Side-chain changes in a minibinder against a Knr4/Smi1-like protein

The target is a Knr4/Smi1-like domain-containing protein from Ajellomycetaceae.

Target sequence: MPYADPMEAGPSNSDSNSTFSPNKEAIKADIEALRSAFASRCVDPPLGWPAIHAFESRYGIILPEPYRTFVAEVASGCRDGPPEYGLNTLSNCCNRDDPDMARLALPFPLTKKWLWEDSPEPPEGFPSSAIGQDGEADIFGRGCLDLGTEGCGMDWYLIITGQQRGQIWLLTGEGAVPFGELFESMKVQPGFAGWALHWAAGKELMGSDEEYSM

Starting minibinder: MSKFEQYKKEVFGNYVIQKKLVKKIIKNATPEQREELGEILDRFFAAFFAAMRIVVFQDDEDNIDEEYVEEKLEQQEEAIEELRELLEEVEAQ

Predicted starting complex, target first:
Amino acid sequence: MPYADPMEAGPSNSDSNSTFSPNKEAIKADIEALRSAFASRCVDPPLGWPAIHAFESRYGIILPEPYRTFVAEVASGCRDGPPEYGLNTLSNCCNRDDPDMARLALPFPLTKKWLWEDSPEPPEGFPSSAIGQDGEADIFGRGCLDLGTEGCGMDWYLIITGQQRGQIWLLTGEGAVPFGELFESMKVQPGFAGWALHWAAGKELMGSDEEYSM
Amino acid sequence: MSKFEQYKKEVFGNYVIQKKLVKKIIKNATPEQREELGEILDRFFAAFFAAMRIVVFQDDEDNIDEEYVEEKLEQQEEAIEELRELLEEVEAQ
Repeated sequence: MPYADPMEAGPSNSDSNSTFSPNKEAIKADIEALRSAFASRCVDPPLGWPAIHAFESRYGIILPEPYRTFVAEVASGCRDGPPEYGLNTLSNCCNRDDPDMARLALPFPLTKKWLWEDSPEPPEGFPSSAIGQDGEADIFGRGCLDLGTEGCGMDWYLIITGQQRGQIWLLTGEGAVPFGELFESMKVQPGFAGWALHWAAGKELMGSDEEYSM
Repeated sequence: MSKFEQYKKEVFGNYVIQKKLVKKIIKNATPEQREELGEILDRFFAAFFAAMRIVVFQDDEDNIDEEYVEEKLEQQEEAIEELRELLEEVEAQ
């Protein structure tokens, strides 16, 4: 069951960290798997709950589970990954268009993949408030954290505010796509645990590593 | 499997191959060889992103431009061959 409950994606930043909480045991299981996967890796120290609560109060948000518990109790970052060039520490997850994290509480504007390079009109439902004075869509600056780069301008983002809360998206200069859409076998959009555990199992985050794994 | 899935596997398979080759090249590449590597990667990624526009972002999986995707796959493979040649040069020095 996805951690990014669609009903938590209302216009305000969701305060409900357990709206779907019949799965507290699933979150606990995910954290246990993440602890095991990162136990032998070169991690940055976890931040502890006081630091997480201070971060959330400062920016007016609640981090999605299990990422929230992961950075509080397991690791705040990891030089080994995921992704290819390392998992950014929470303090370094600012994106290029919002370096002060001023717009974390504003909803991430996409609800489906978009290739703006070829289809410059924003998809249905894209908020007009996210279109700048120059007509440019503000995608990278709202409701998301930059978890790290795959290289070559391809970065992985955790959505923290909006309808896609808890999902992992690949964002490039040409378009954006949820992680699960890169794989035909994925029926739901994985969150942080699914994404990180996929990587930890030795699988590629980009497309076709099933041929290398089989 | 569908042609769409086959193309996706090939496009991303070539991405993985280039990653492995680049890691080997960069260990001992001279500054001049790193400049050449950058030029090869520019061509590889131009083809990669052009193909990705089809195999990831196109909604009509039954009506893909196969000739265009195959052209981009060939461009990826040409760049990969250039990477192999550069690796041989680096390993011979």

Every binding outcome here is computed from a predicted structure, and nothing is measured.

Round 1 tries M52T/V56E. Predicted affinity is reduced, so the starting design remains the baseline. In the binder's second helix, Met52 has no steady contact, but Val56 rests against target Val177 and Leu182 and makes a backbone hydrogen bond to Lys113. A charge probably suits that greasy patch poorly, though the variant cannot be placed reliably.

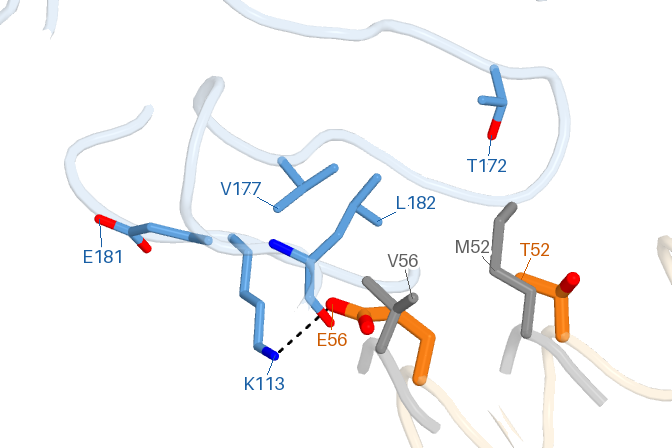
M52T/V56E near target Lys113, Val177 and Leu182, with old side chains gray, new ones orange and target residues blue. Throughout, dashed lines are the polar contacts of just the one model drawn; the discussion ignores those that don't recur across predictions.

With round 2's E5R/Y15I in place, predicted binding falls. In the first helix, binder Glu5 sits near the like-charged target Glu184, while binder Tyr15 lies against target Met154 and Met206. Losing the ring may outweigh any relief of repulsion, but the new binding geometry is uncertain.

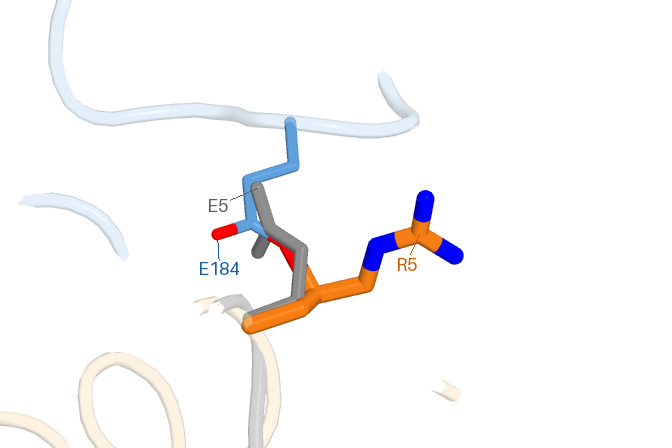
E5R beside target Glu184.

For round 3's V56Q/F57M variant, predicted affinity falls sharply. Binder Phe57, at the end of the second helix, nestles between target residues Lys113 to Leu115 and Gly175 to Val177. The mutations remove its ring and make its neighbor polar, and either could explain why no dependable complex emerges.

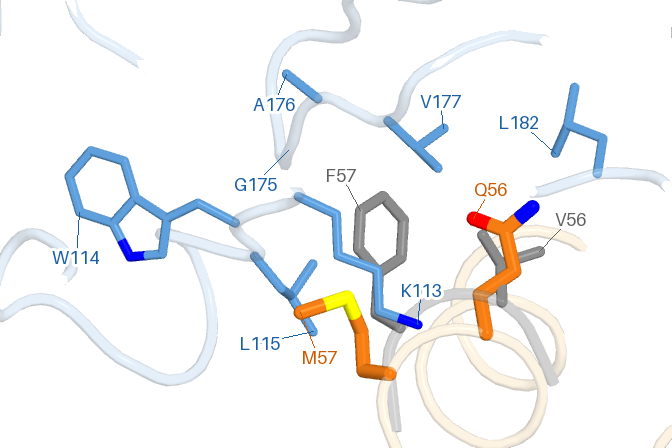
V56Q/F57M laid onto the earlier design's pose, with target Trp114, Leu115, Val177 and Leu182.

In round 4, F57L alone is predicted to weaken binding greatly. The variant has no clear placement on the target. Leucine is still hydrophobic, so the site probably needs the size or flat face of an aromatic ring.

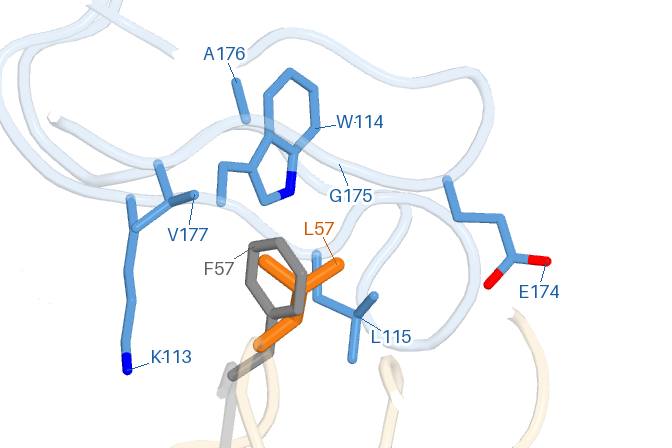
F57L among target Trp114, Leu115, Ala176 and Val177.

The binding outlook for round 5's E5D/K23R/F57W is likely positive, and it becomes the baseline. Binder Trp57 keeps the phenylalanine's contacts and adds hydrogen bonds to the target backbone at Trp114 and Ala176. Binder Asp5 stays near target Glu184, and binder Arg23 preserves a salt bridge to target Glu84. Tryptophan is a plausible contributor, though it is not tested alone.

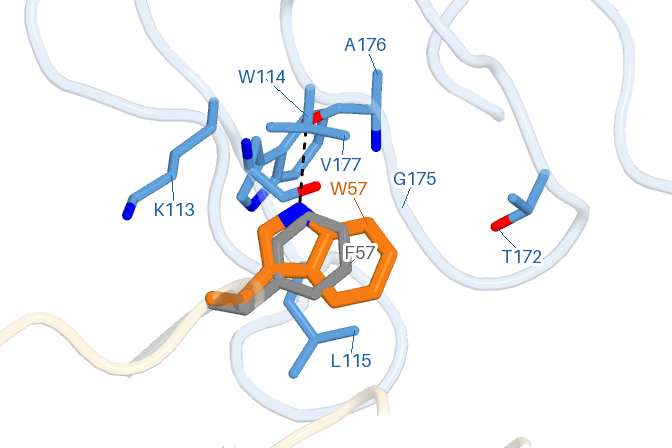
F57W with target Trp114, Leu115 and Ala176.

Predicted affinity after round 6's F48L/D59G is greatly reduced. Binder Phe48, in the second helix, leans on target Met154, and binder Asp59, in the following loop, pairs with target Lys113. The mutations remove both ring and charge, and without a trustworthy model their effects cannot be separated.

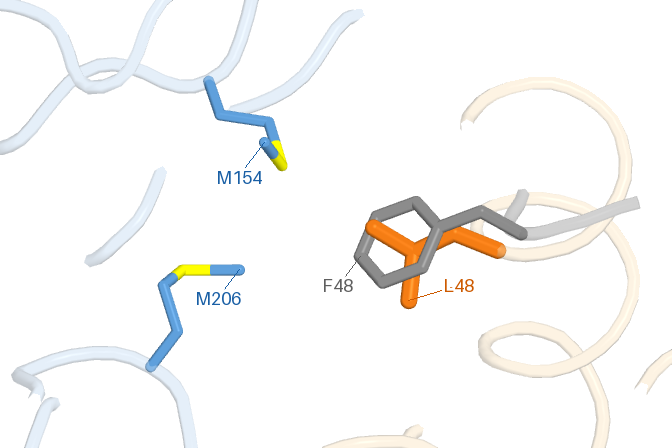
F48L near target Met154 and Met206.

With Y15E/V16T/K19R in place for round 7, modelled binding falls steeply. In the baseline, binder Tyr15 covers target Met154 and Met206 and hydrogen-bonds to the Glu150 backbone. Binder Val16 touches target Glu204, and binder Lys19 bridges to target Glu84, Glu150 and Glu204. A new glutamate may be repelled in this acidic neighborhood, although the variant's position is unresolved.

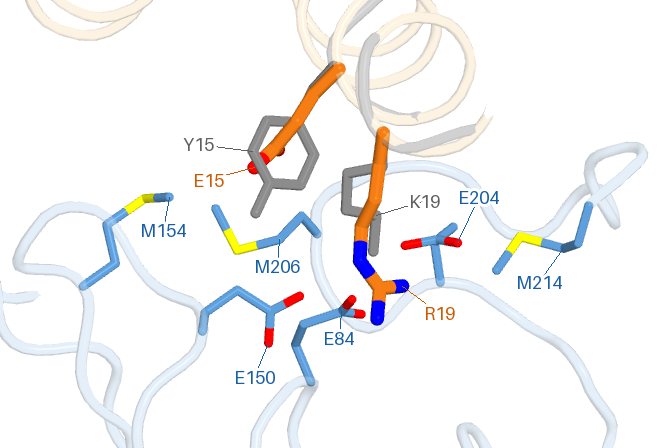
Y15E/K19R overlaid on the earlier design's pose, with target Glu84, Glu150, Met154, Glu204 and Met206.

For round 8's D5E/K9R variant, predicted affinity rises, and both mutations carry forward. The binder's longer Glu5 reaches target Phe183 and hydrogen-bonds to the Glu184 backbone despite their shared charge. Binder position 9 exchanges a salt bridge with target Glu210 for a hydrogen bond to Ser185. Longer side chains may fit this target loop better.

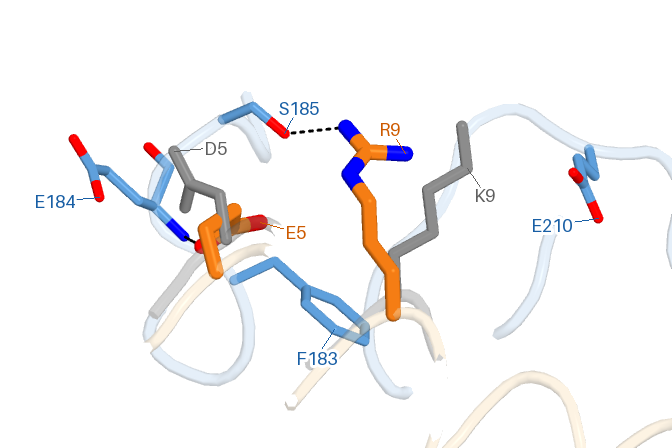
D5E/K9R with target Phe183, Glu184, Ser185 and Glu210.

In round 9, R23K is predicted to strengthen binding and joins the baseline. Either side chain at this first-helix position forms a salt bridge with target Glu84, so the contacts do not explain the preference for lysine.

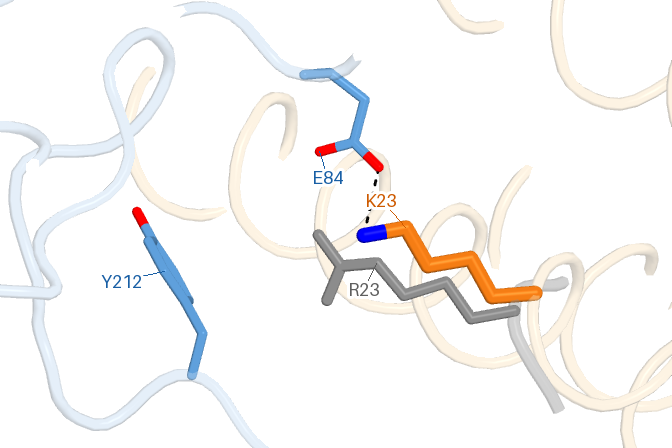
R23K near target Glu84 and Tyr212.

The computed outlook for round 10's E5K/R9M/F49Y/V56F is strongly negative. Binder Glu5 and Arg9 both hydrogen-bond to target Ser185 in the baseline, and binder Phe49 touches target Met154. Those interactions may be disturbed, or a ring at binder position 56 may crowd target Val177 and Leu182. No reliable structure settles the matter.

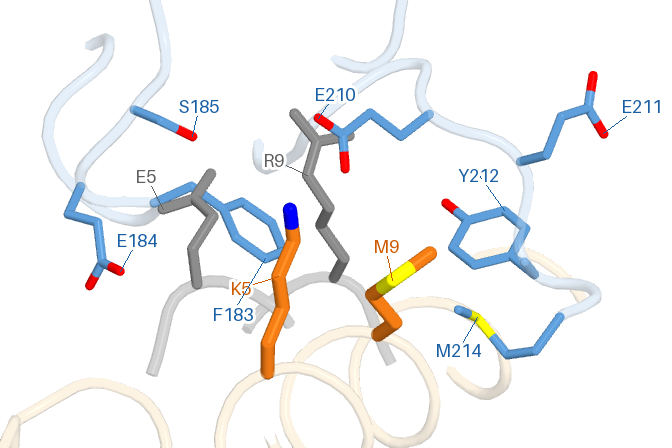
E5K/R9M with target Phe183, Glu184 and Ser185.

Predicted affinity after round 11's F4R/W57F is much reduced. Binder position 4, in the first helix and previously without a steady partner, now puts a positive charge near target Lys113. Binder Phe57 lacks tryptophan's hydrogen bonds, and binder Asp59 loses its salt bridge to that lysine. A new bridge from binder Arg53 to target Asp118 apparently does not compensate.

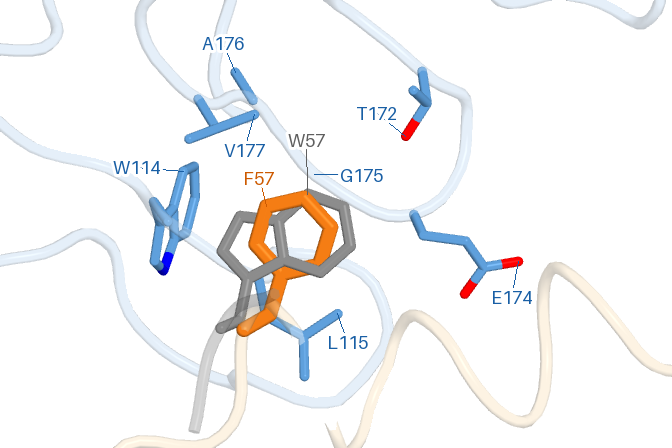
W57F with target Trp114, Leu115, Gly175 and Ala176.

With round 12's F4R/Q6E/W57F/L73I in place, predicted binding rises, and all four mutations carry forward. The like-charge pairing and lost polar bonds of round 11 recur, but binder Phe57 now also touches target Glu174 and Val177 while leaving Trp114, and binder Met52 reaches target Thr172 and Glu174. Only Q6E/L73I separates the two variants, yet neither binder Glu6 nor Ile73, in the third helix, steadily contacts the target. Their effect may be indirect, perhaps through how the helices sit.

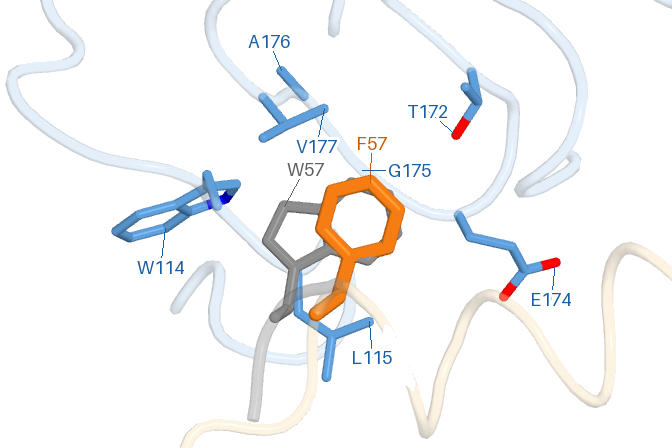
W57F with target Leu115, Thr172, Glu174 and Val177.

For round 13's K23N/F48M/F49R variant, predicted affinity stays about level, and the baseline stands. Binder Asn23 holds target Glu84 with a hydrogen bond instead of a salt bridge, and binder Met48 still meets target Met154. Binder Arg49 keeps target Glu174 but gives up Cys152 and Met154. The binder's Phe45 and Met52 move onto that methionine, possibly making up the loss.

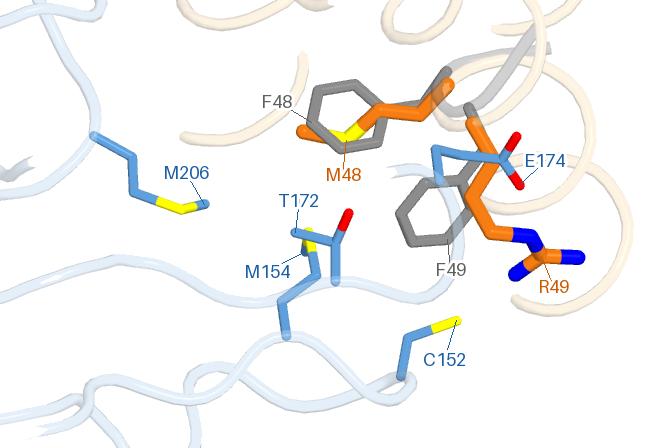
F48M/F49R near target Cys152, Met154 and Glu174.

In round 14, R9K/F48L/Q58N is predicted to weaken binding greatly. Binder Lys9 loses arginine's contacts with target Phe183 and Ser208, and binder loop residue 58 no longer grazes target Lys113. Binder Leu48 still touches target Met154, but both variants carrying it fare badly, so it remains a suspect alongside the shorter side chain at position 9.

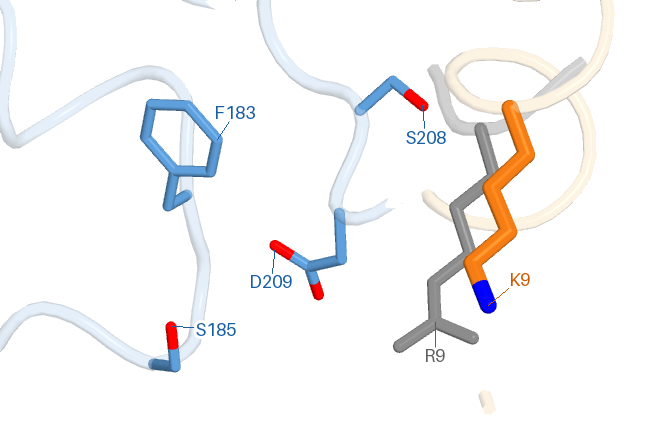
R9K with target Phe183, Ser185 and Ser208.

The computed outlook for round 15's F12I/R53P/V56M is strongly negative. Binder Ile12 keeps target Met206 but trades Leu182 and Phe183 for Glu204, while binder Met56 swaps target Val177 for Met206. Binder Pro53 forfeits arginine's salt bridges to target Glu117 and Glu174, and may also distort the second helix.

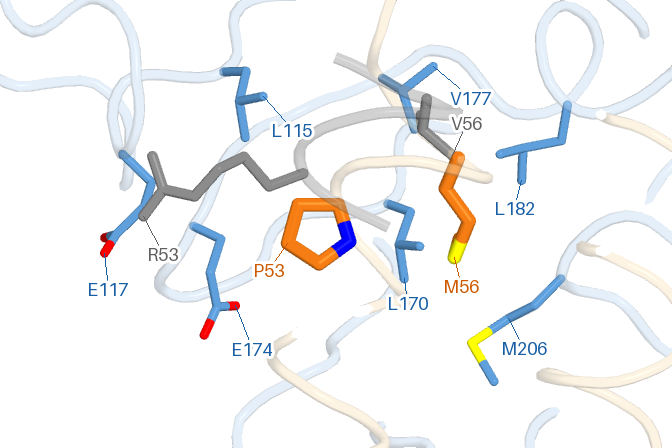
R53P/V56M with target Glu117, Glu174, Val177, Leu182 and Met206.

Predicted affinity after round 16's K8M is essentially unchanged, and the mutation is not kept. In the binder's first helix, Met8 lies against target Leu182 and Phe183 as lysine does, without the hydrogen bond to the Leu182 backbone. The nonpolar stalk may be what matters, or new hydrogen bonds nearby may compensate.

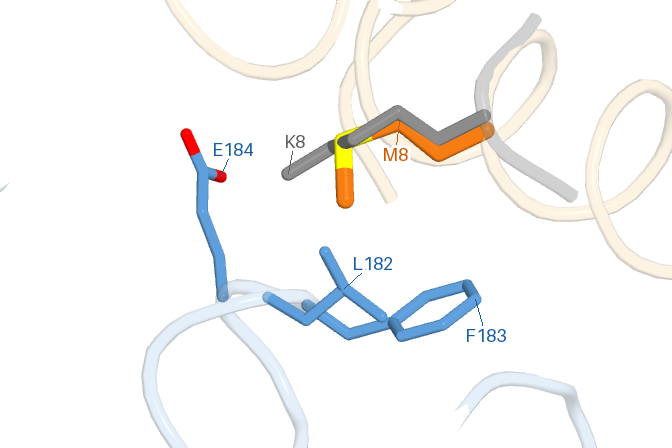
K8M beside target Leu182, Phe183 and Glu184.

The best design overall comes from round 12. It differs from the start by F4R/Q6E/K9R/L73I and is predicted to bind far better, with a confidently modelled interface.

Final sequence: MSKREEYKREVFGNYVIQKKLVKKIIKNATPEQREELGEILDRFFAAFFAAMRIVVFQDDEDNIDEEYVEEKIEQQEEAIEELRELLEEVEAQ

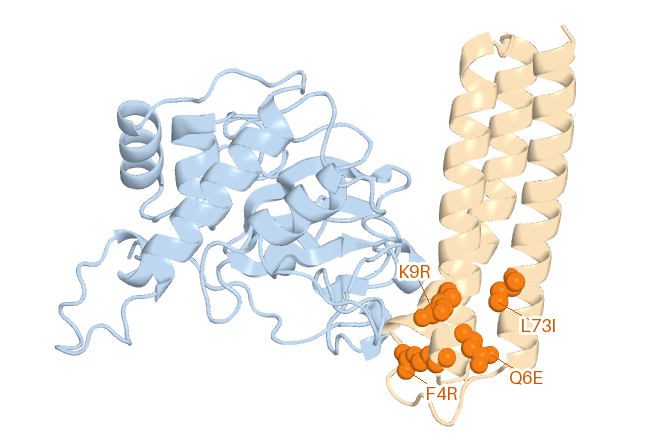
The final complex, with the target pale blue, the binder pale orange and side chains that differ from the start as orange spheres.

The predictions favor a binder that presents a hydrophobic face across two helices. Its Phe12, Tyr15, Phe45, Phe48 and Phe49 cover the target around Cys152, Met154, Leu182 and Met206. Binder position 56 does best as compact valine, although its replacements all come with other mutations. Position 57 wants an aromatic ring, with phenylalanine or tryptophan serving according to the surrounding sequence. Methionine at 48 and arginine at 49 are tolerated together with asparagine at 23.

Around that face, the predictions favor binder Lys19, Lys23 and Arg53 opposite the target's glutamates, and binder Glu5 and Arg9 along the target loop around Phe183. They disfavor leucine at binder position 57 and, on the weaker evidence of combined mutations, leucine at 48, proline at 53, polar or bulky residues at 56, and loss of the rings at 12 and 15.